# Reshaping an antibody interface on glutaredoxin

The target, a glutaredoxin from Betaproteobacteria: MTALPGRHLTLYSRAWCHLCEQMRDALEPLMREFGATLEVIDVDADPALVALYDELVPVLVCEGVELCHYRLDAERVRAALVRPRA

The starting antibody Fv: VH: QVQLVQSGGEVKKPGASVKVSCKASGYTFTNYVISWVRQAPGQGLEWMGWINLYSGTAKYAQKVQGRVSMTIDTHTSTANMELRSLRSDDTAVYYCAKFGKIISSSSSQGNTAVWGQGTTVTVSS VL: DVVMTQSPLSLPVTLGQPASISCRSSQSLLRSNGNNLLSWFQQRPGQSPRRLIYKGSTRDSGVPDRFSGSGSGTDFTLKISRVEAEDVGVYYCMQSRKSPATFGGGTKVEIK

The predicted pose of the binder on its target:
């Protein structure tokens, strides 16, 4: 059976952020395991994102739904990565 | 190549309403927030507000609070801004914009900020 | 609201020469992570604005390296190392450190 397209996750992040680095490091093996893609957004480049996510970074989102922030929730991430796309 | 395409210019009388649309095309997984900025003739830029395309949550500048509504249509990837009770000093070019910056895990690659082409709204008697 | 003050308001320039635009904020734009939440935009005549610089000194993608941003806290500078004809337009700074985001009044760059 041909592989289906992998899921796509968005990580809202910023530079010089210890928690952001930790979340990216923890995500890397999960992204590889499931063949998923990750894009990392610099919130400090967007005034609306600064207003929205200021002290909440890192924030991990899949299809508009927050999976976790600050620290990785591996259970929720795995659940999101095994669900078929709607 | 993300693009923001806005609706055409409009001429309105004082007291009327105008709705400006902003359709996103291309890759849109980054930054699900659309910002609205206007520019009166011969003047600078003024922030009007922003809308989150996932939740439909909007925040408005205090100067236009109560007269503006920002909405989304997720099926068409279109953000809309409606400005009611128009005055002559609402005459401006209205822009939508997306300011996100993507940082990849392997290199610093990302989109530039993207602005719509602008929609001229003229309010005259 | 944070007040952004640009100088000069009008800047006549000679092709090939450097140009410098100043922007001051009424409050510090420095975040605890060391980022200055200050952006520079260029608006050519008849066109939409284009972002040149964000986070005080980071050039946006596709922006020529003759554009550079410097400064920190409340005082910021945009420099054009050698002005070209296509650099004519109005330049705006914008702060995003405090809600709502606010723009400077603009600096008009034109060829002498």
């Amino acid at each position: 059976m041909t592989a289906l397209p992998g899921r796509h996750l968005t990580l809202y992040s910023r530079a010089w952020c210890h928690l952001c680095e930790q979340m990216r490091d923890a995500l890397e093996p999960l992204m590889r395991e499931f063949g998923a893609t990750l894009e990392v957004i610099d919130v400090d480049a967007d005034p609306a994102l600064v207003a929205l996510y200021d002290e909440l970074v890192p924030v991990l989102v899949c299809e508009g739904v927050e999976l976790c922030h600050y620290r990785l929730d591996a259970e929720r991430v795995r659940a999101a990565l095994v669900r078929p796309r709607a | 190549q993300v693009q923001l395409v806005q609706s055409g210019g409009e001429v309105k009388k004082p007291g009327a309403s105008v709705k400006v649309s902003c359709k996103a095309s291309g890759y849109t997984f980054t930054n699900y927030v659309i910002s609205w900025v206007r520019q009166a003739p011969g003047q600078g830029l003024e922030w009007m507000g922003w809308i989150n395309l996932y939740s439909g949550t909007a925040k408005y500048a205090q100067k236009v609070q109560g007269r503006v509504s920002m909405t989304i249509d997720t099926h068409t990837s279109t953000a809309n801004m409606e400005l009611r009770s128009l005055r002559s000093d609402d005459t401006a070019v209205y822009y939508c914009a997306k300011f996100g910056k993507i940082i990849s895990s392997s290199s610093s690659q990302g989109n530039t900020a993207v602005w719509g082409q602008g929609t001229t709204v003229t309010v005259s008697s | 609201d944070v007040v952004m003050t640009q100088s000069p308001l009008s800047l006549p320039v000679t092709l090939g020469q450097p140009a410098s635009i100043s922007c001051r904020s009424s409050q510090s734009l420095l975040r605890s992570n060391g980022n200055n939440l200050l952006s520079w935009f260029q608006q050519r005549p008849g066109q939409s604005p284009r972002r040149l610089i964000y986070k005080g000194s980071t050039r946006d993608s596709g922006v020529p390296d003759r554009f550079s941003g410097s400064g920190s806290g409340t005082d910021f500078t945009l420099k054009i190392s050698r002005v070209e004809a296509e650099d004519v337009g109005v330049y705006y700074c914008m702060q995003s450190r405090k809600s709502p985001a606010t723009f400077g009044g603009g600096t008009k760059v034109e060829i002498k």

The site runs from the target's E39–D42 strand into a helical stretch containing D44, P47 and A48, flanked by loops at R14 and E63. Binder residues carry HC (heavy chain) or LC (light chain), numbered sequentially along each chain; unprefixed residues are the target's. All structures and effects here are computed, not measured.

## CDR-H3 and CDR-L1

We begin with HC F99P and LC R31K. The phenylalanine rests on D46 and P47, and the arginine forms salt bridges with D54 and E55. The thing to know about this pair is that it is predicted to weaken binding relative to the start. Proline trades P47 for L49, lysine loses E55, and HC K101 and HC I103 lose their backbone hydrogen bonds to the strand. The proline may distort CDR-H3.

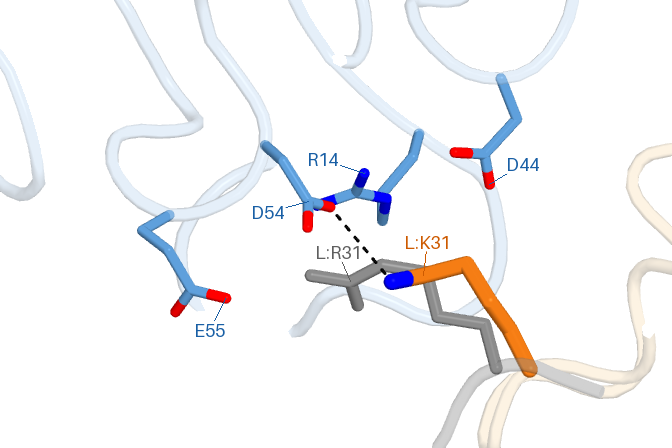
LC R31K near R14, D54 and E55, with the old side chain gray, the new one orange and target residues blue. Throughout, dashed lines are the polar contacts of just the one model drawn; a bond that most other predictions lack is treated as absent in the text.

Next come HC L53P, HC K101P and HC N111A. Only HC K101 has a steady contact, backbone to backbone with D42. This variant is predicted to bind far less tightly than the starting design. No reliable pose emerges. Proline lacks a backbone NH and restricts loop shape, so either proline could be responsible.

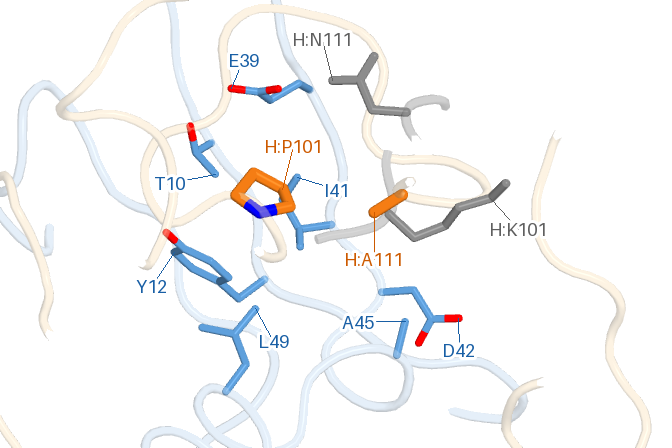
HC K101P and HC N111A overlaid on the earlier pose, near I41, D42 and A45.

HC K101P returns with HC N31D and HC I103N. HC N31 grazes Y12 and I41, while HC I103 lies against V40 and D42, pairing backbones with V40. Once these mutations are made, the binder is expected to grip far more loosely than the start. Its placement is again uncertain, plausibly because both strand-pairing residues change.

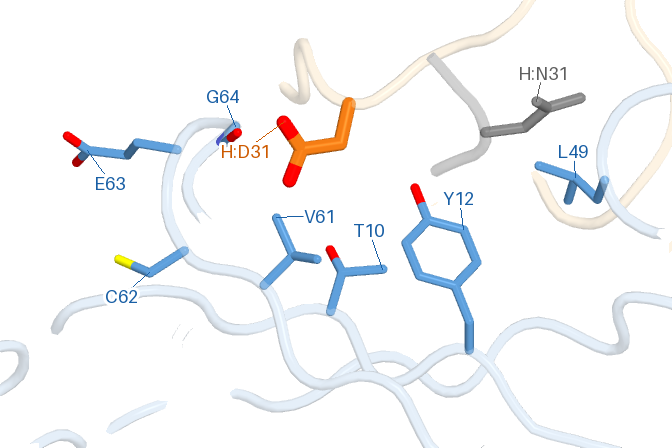
HC N31D overlaid on the earlier pose, near Y12, E63 and G64.

HC I103Y, LC R31L and LC A101I alter contacts with the strand, the D54/E55 pair and P47, respectively. For this variant, we'd expect much weaker binding than the start's. The model cannot place it confidently. Leucine cannot form salt bridges, and the larger side chains may crowd their sites.

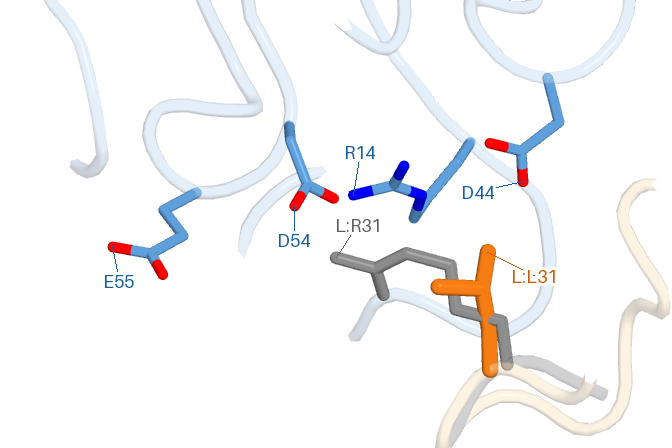
LC R31L near R14, D54 and E55.

## Around the E63 loop

HC V33P, HC Y54D and LC A101R replace residues touching A48, E63/G64 and P47, respectively. Predicted affinity decreases from the starting level. Proline adds L49 and arginine hydrogen-bonds to the P47 backbone, but aspartate only brushes G64. Putting a negative charge near E63 may outweigh those gains.

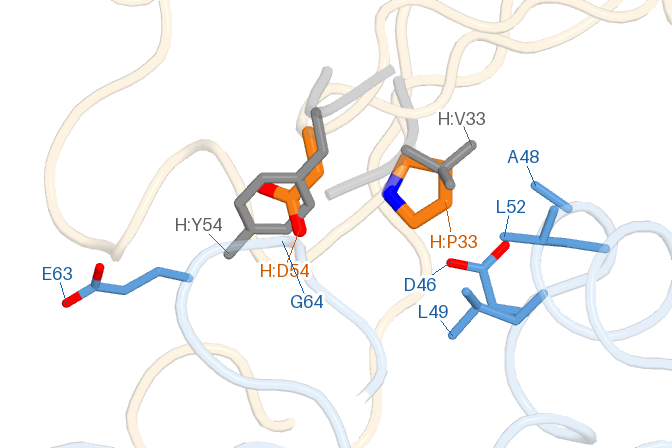
HC V33P and HC Y54D near A48, L49, E63 and G64.

HC Y54L, LC R31Y and LC M94V change the contacts with E63/G64, D54/E55 and P47. This combination is predicted to weaken the interaction sharply against the start. Without a dependable pose the cause is unclear, though a positive charge again leaves an acidic patch.

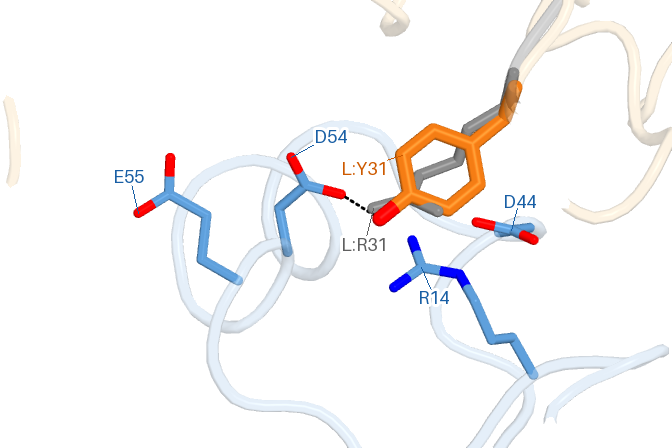
LC R31Y near R14, D54 and E55.

Another design combines HC Y54R, HC G100S and LC Y54N. The tyrosines lie on E63/G64 and A45, respectively, and the glycine skims D46. The design is predicted to bind less tightly than the start. Arginine keeps only G64, serine gains a backbone hydrogen bond with D46, and asparagine retains A45. Lost aromatic surface is one possible cost.

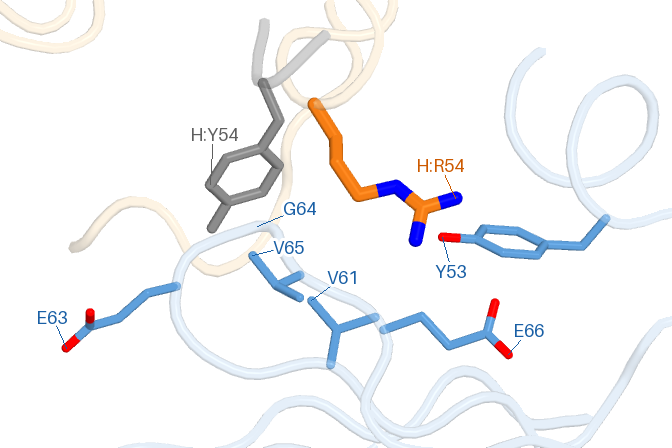
HC Y54R near E63, G64 and V65.

HC Y27F alters a residue that hydrogen-bonds to H8 and touches E39. It accompanies HC Y54K and LC R31K, at the E63 loop and the D54/E55 pair. The modelled grip is looser than the starting one. Phenylalanine, lacking the hydroxyl, holds no steady contact, and the lysines give up E63 and E55. New contacts from HC Y32 to E39 and I41 apparently cannot compensate.

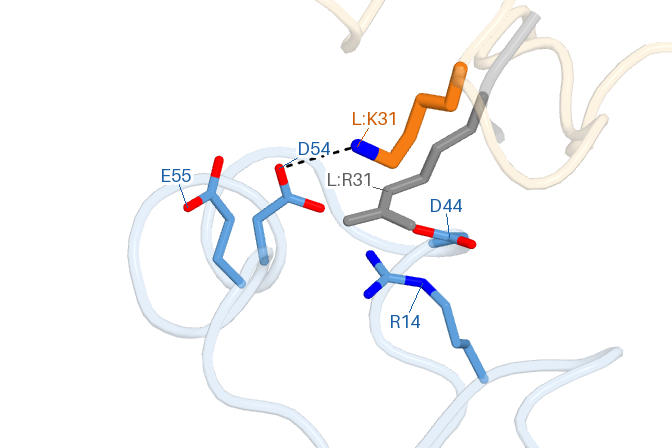
LC R31K near R14, D54 and E55.

## The helical face and its edges

HC T30Y, HC W50V and LC S96Y replace residues resting on E39, A48 and P47, respectively. Here we'd expect stronger binding than the start's, and this becomes the best design so far. LC Y96 covers D44, P47 and V50 and hydrogen-bonds to the D44 backbone. HC V50 reaches L52 as well as A48, and HC Y30 stays on E39. The smaller valine may let the helix settle closer while LC Y96 fills space, though no mutation is tested separately.

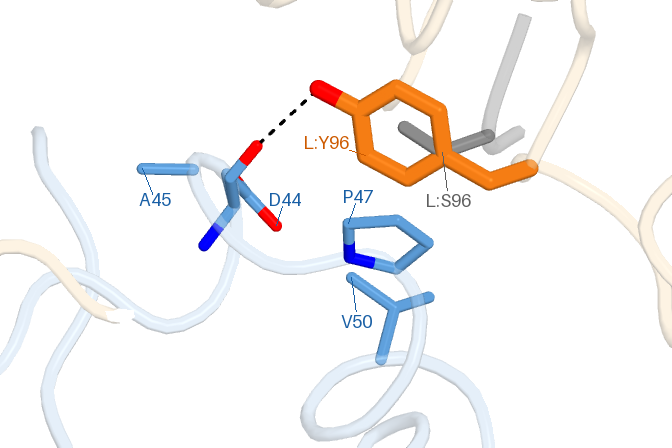
LC S96Y near D44, P47 and V50.

On this new background come HC V33I, LC R31K and LC N33G. The valine touches A48, L49 and L52, the arginine pairs with E55, and the asparagine hydrogen-bonds to D44 and the A15 backbone. Predicted affinity falls below that of the best design so far. Isoleucine keeps the same partners and lysine switches to D54. Glycine forfeits the hydrogen bonds, the likeliest cost.

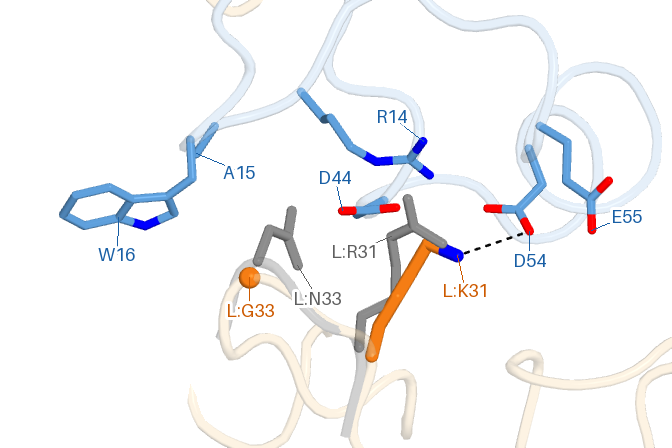
LC R31K and LC N33G near R14, A15, D44 and D54.

HC Y54P, HC I103L and LC N35D change residues that contact E63/G64, the strand and D44, respectively. The thing to know is that they weaken the modelled interaction relative to the best design so far. Leucine preserves the V40 backbone bond, but proline largely withdraws. Aspartate replaces a hydrogen bond to D44 with likely repulsion, and LC N33 also loses D44.

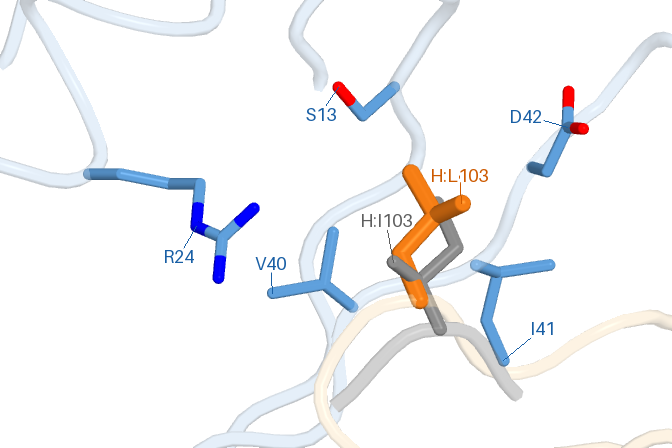
HC I103L near V40, I41 and D42.

HC Y54R is now paired with HC N111Y. The old tyrosine lies on E63/G64, and the asparagine has no steady partner. This variant is predicted to bind more tightly than the best design so far, and it takes over. HC Y111 sits against D42 and A45, hydrogen-bonding to the D42 backbone, while arginine bonds to the E63 backbone. Since HC Y54R also appeared in a losing design, the new tyrosine may drive the gain, or the arginine may depend on its surroundings.

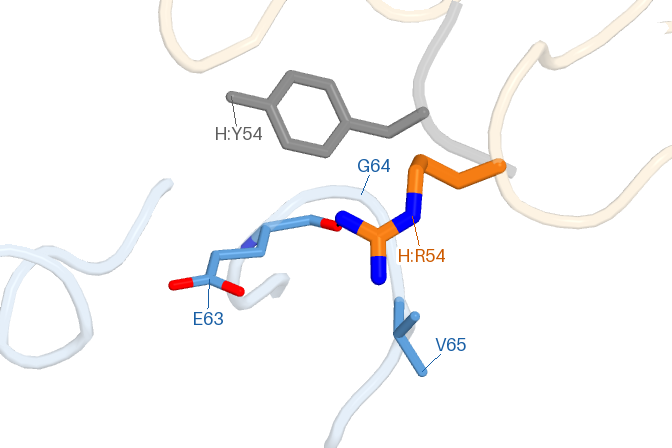
HC Y54R near E63, G64 and V65.

HC F29G, HC Y32F and HC F99Y follow, at residues touching H8, E63/G64 and D46/P47, respectively. With these in place, the predicted grip is tighter than that of the best design so far, so all three are carried forward. Glycine gives up H8, phenylalanine keeps the loop contacts, and tyrosine extends to A48. HC V50 also gains A51, suggesting a snugger fit along the helix.

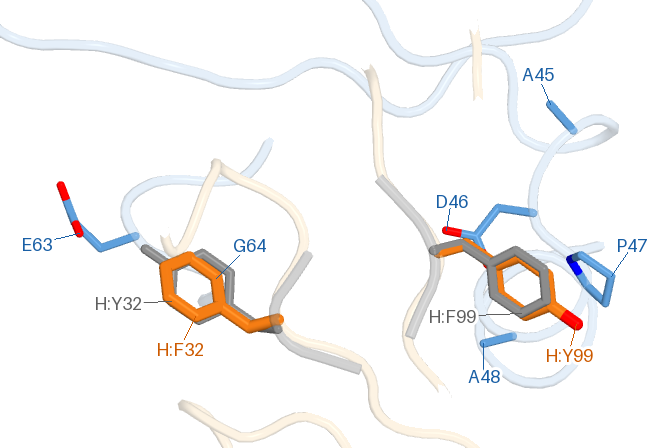
HC F99Y and HC Y32F near P47, A48, E63 and G64.

## Around D44 and P47

HC T57G alters a residue in faint contact with L52, and LC N35Y replaces a hydrogen-bond partner of D44. We'd expect weaker binding than for the best design so far. Glycine makes no steady contact, and tyrosine merely grazes A15. As with LC N35D, losing the amide's bond to D44 probably hurts.

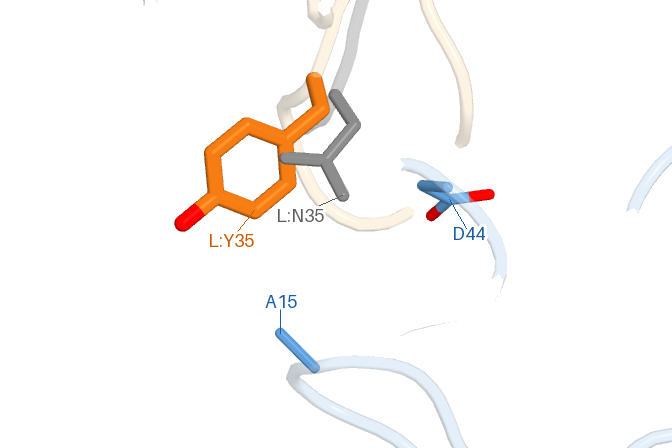
LC N35Y near A15 and D44.

We then try HC N52Y, HC Y111W and LC M94T. The asparagine hydrogen-bonds to Y53 and the G64 backbone, the tyrosine to the D42 backbone, and the methionine touches P47. Computed affinity drops far below that of the best design so far. HC Y52 turns toward A48 and L52, tryptophan loses the D42 bond, and threonine leaves P47. HC F32 also loses the E63 loop, so several anchors seem to fail together.

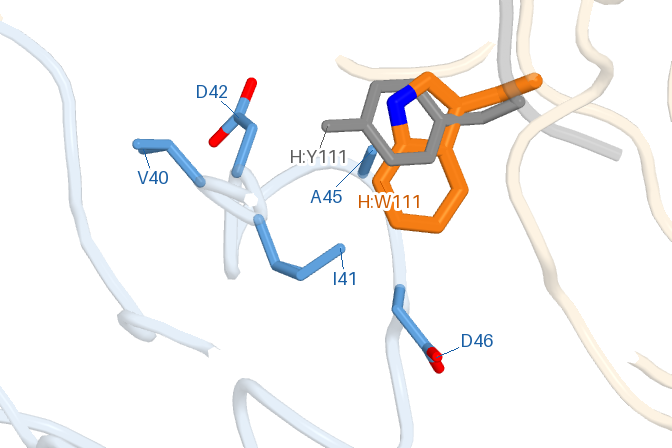
HC Y111W near I41, D42, A45 and D46.

LC S39Y enlarges a residue that just brushes P47, while LC Y96W replaces the tyrosine spanning D44, P47 and V50. The pair is predicted to weaken binding greatly against the best design so far. Tryptophan shifts from D44 toward A51, and LC Y39 takes over the D44 backbone bond. The contacts do not explain so large a loss, though two bulky rings may crowd P47.

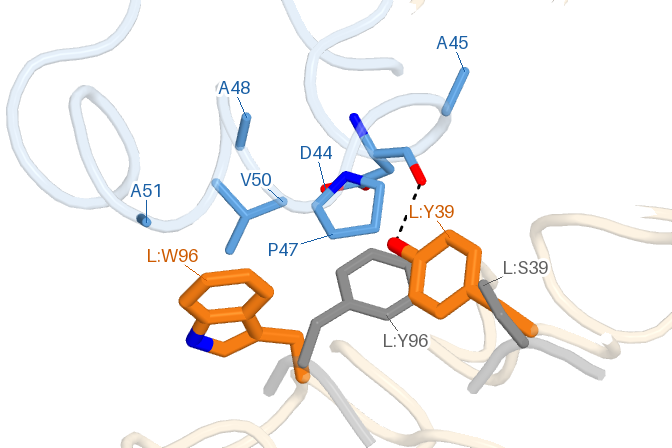
LC Y96W and LC S39Y near D44, P47, V50 and A51.

## What this target asks of a binder

The best design overall carries HC F29G, T30Y, Y32F, W50V, Y54R, F99Y and N111Y, plus LC S96Y. It is predicted to bind far better than the start, with a confidently modelled interface.

Its sequence: VH: QVQLVQSGGEVKKPGASVKVSCKASGYTGYNFVISWVRQAPGQGLEWMGVINLRSGTAKYAQKVQGRVSMTIDTHTSTANMELRSLRSDDTAVYYCAKYGKIISSSSSQGYTAVWGQGTTVTVSS VL: DVVMTQSPLSLPVTLGQPASISCRSSQSLLRSNGNNLLSWFQQRPGQSPRRLIYKGSTRDSGVPDRFSGSGSGTDFTLKISRVEAEDVGVYYCMQYRKSPATFGGGTKVEIK

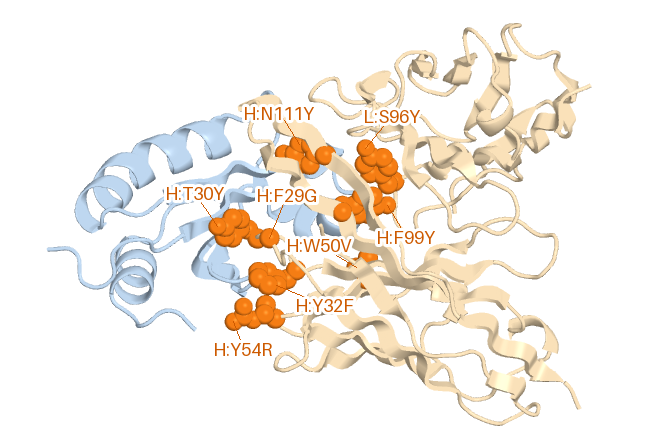
The final complex, with the target pale blue, the binder pale orange and mutated side chains as orange spheres.

The predictions favor tyrosines at LC 96, HC 99 and HC 111, covering the D42–A48 stretch, with LC Y96 and HC Y111 also bonding to exposed backbone. Compact hydrophobic residues at HC 33 and HC 50 suit A48 and L52, and LC M94 rests on P47.

Around this core, the models favor asparagines at LC 33 and LC 35 for D44, and at HC 52 for Y53 and G64. Positive residues meet the acidic rim: LC K55 pairs with D42, LC R31 with D54, and HC R54 with E63, alongside HC F32.

Because mutations come in groups, individual blame remains tentative. Still, the predictions argue against prolines in the contacting heavy-chain loops, acidic residues facing D44 or E63, replacing LC R31, and exchanging the backbone-bonding tyrosines for tryptophan.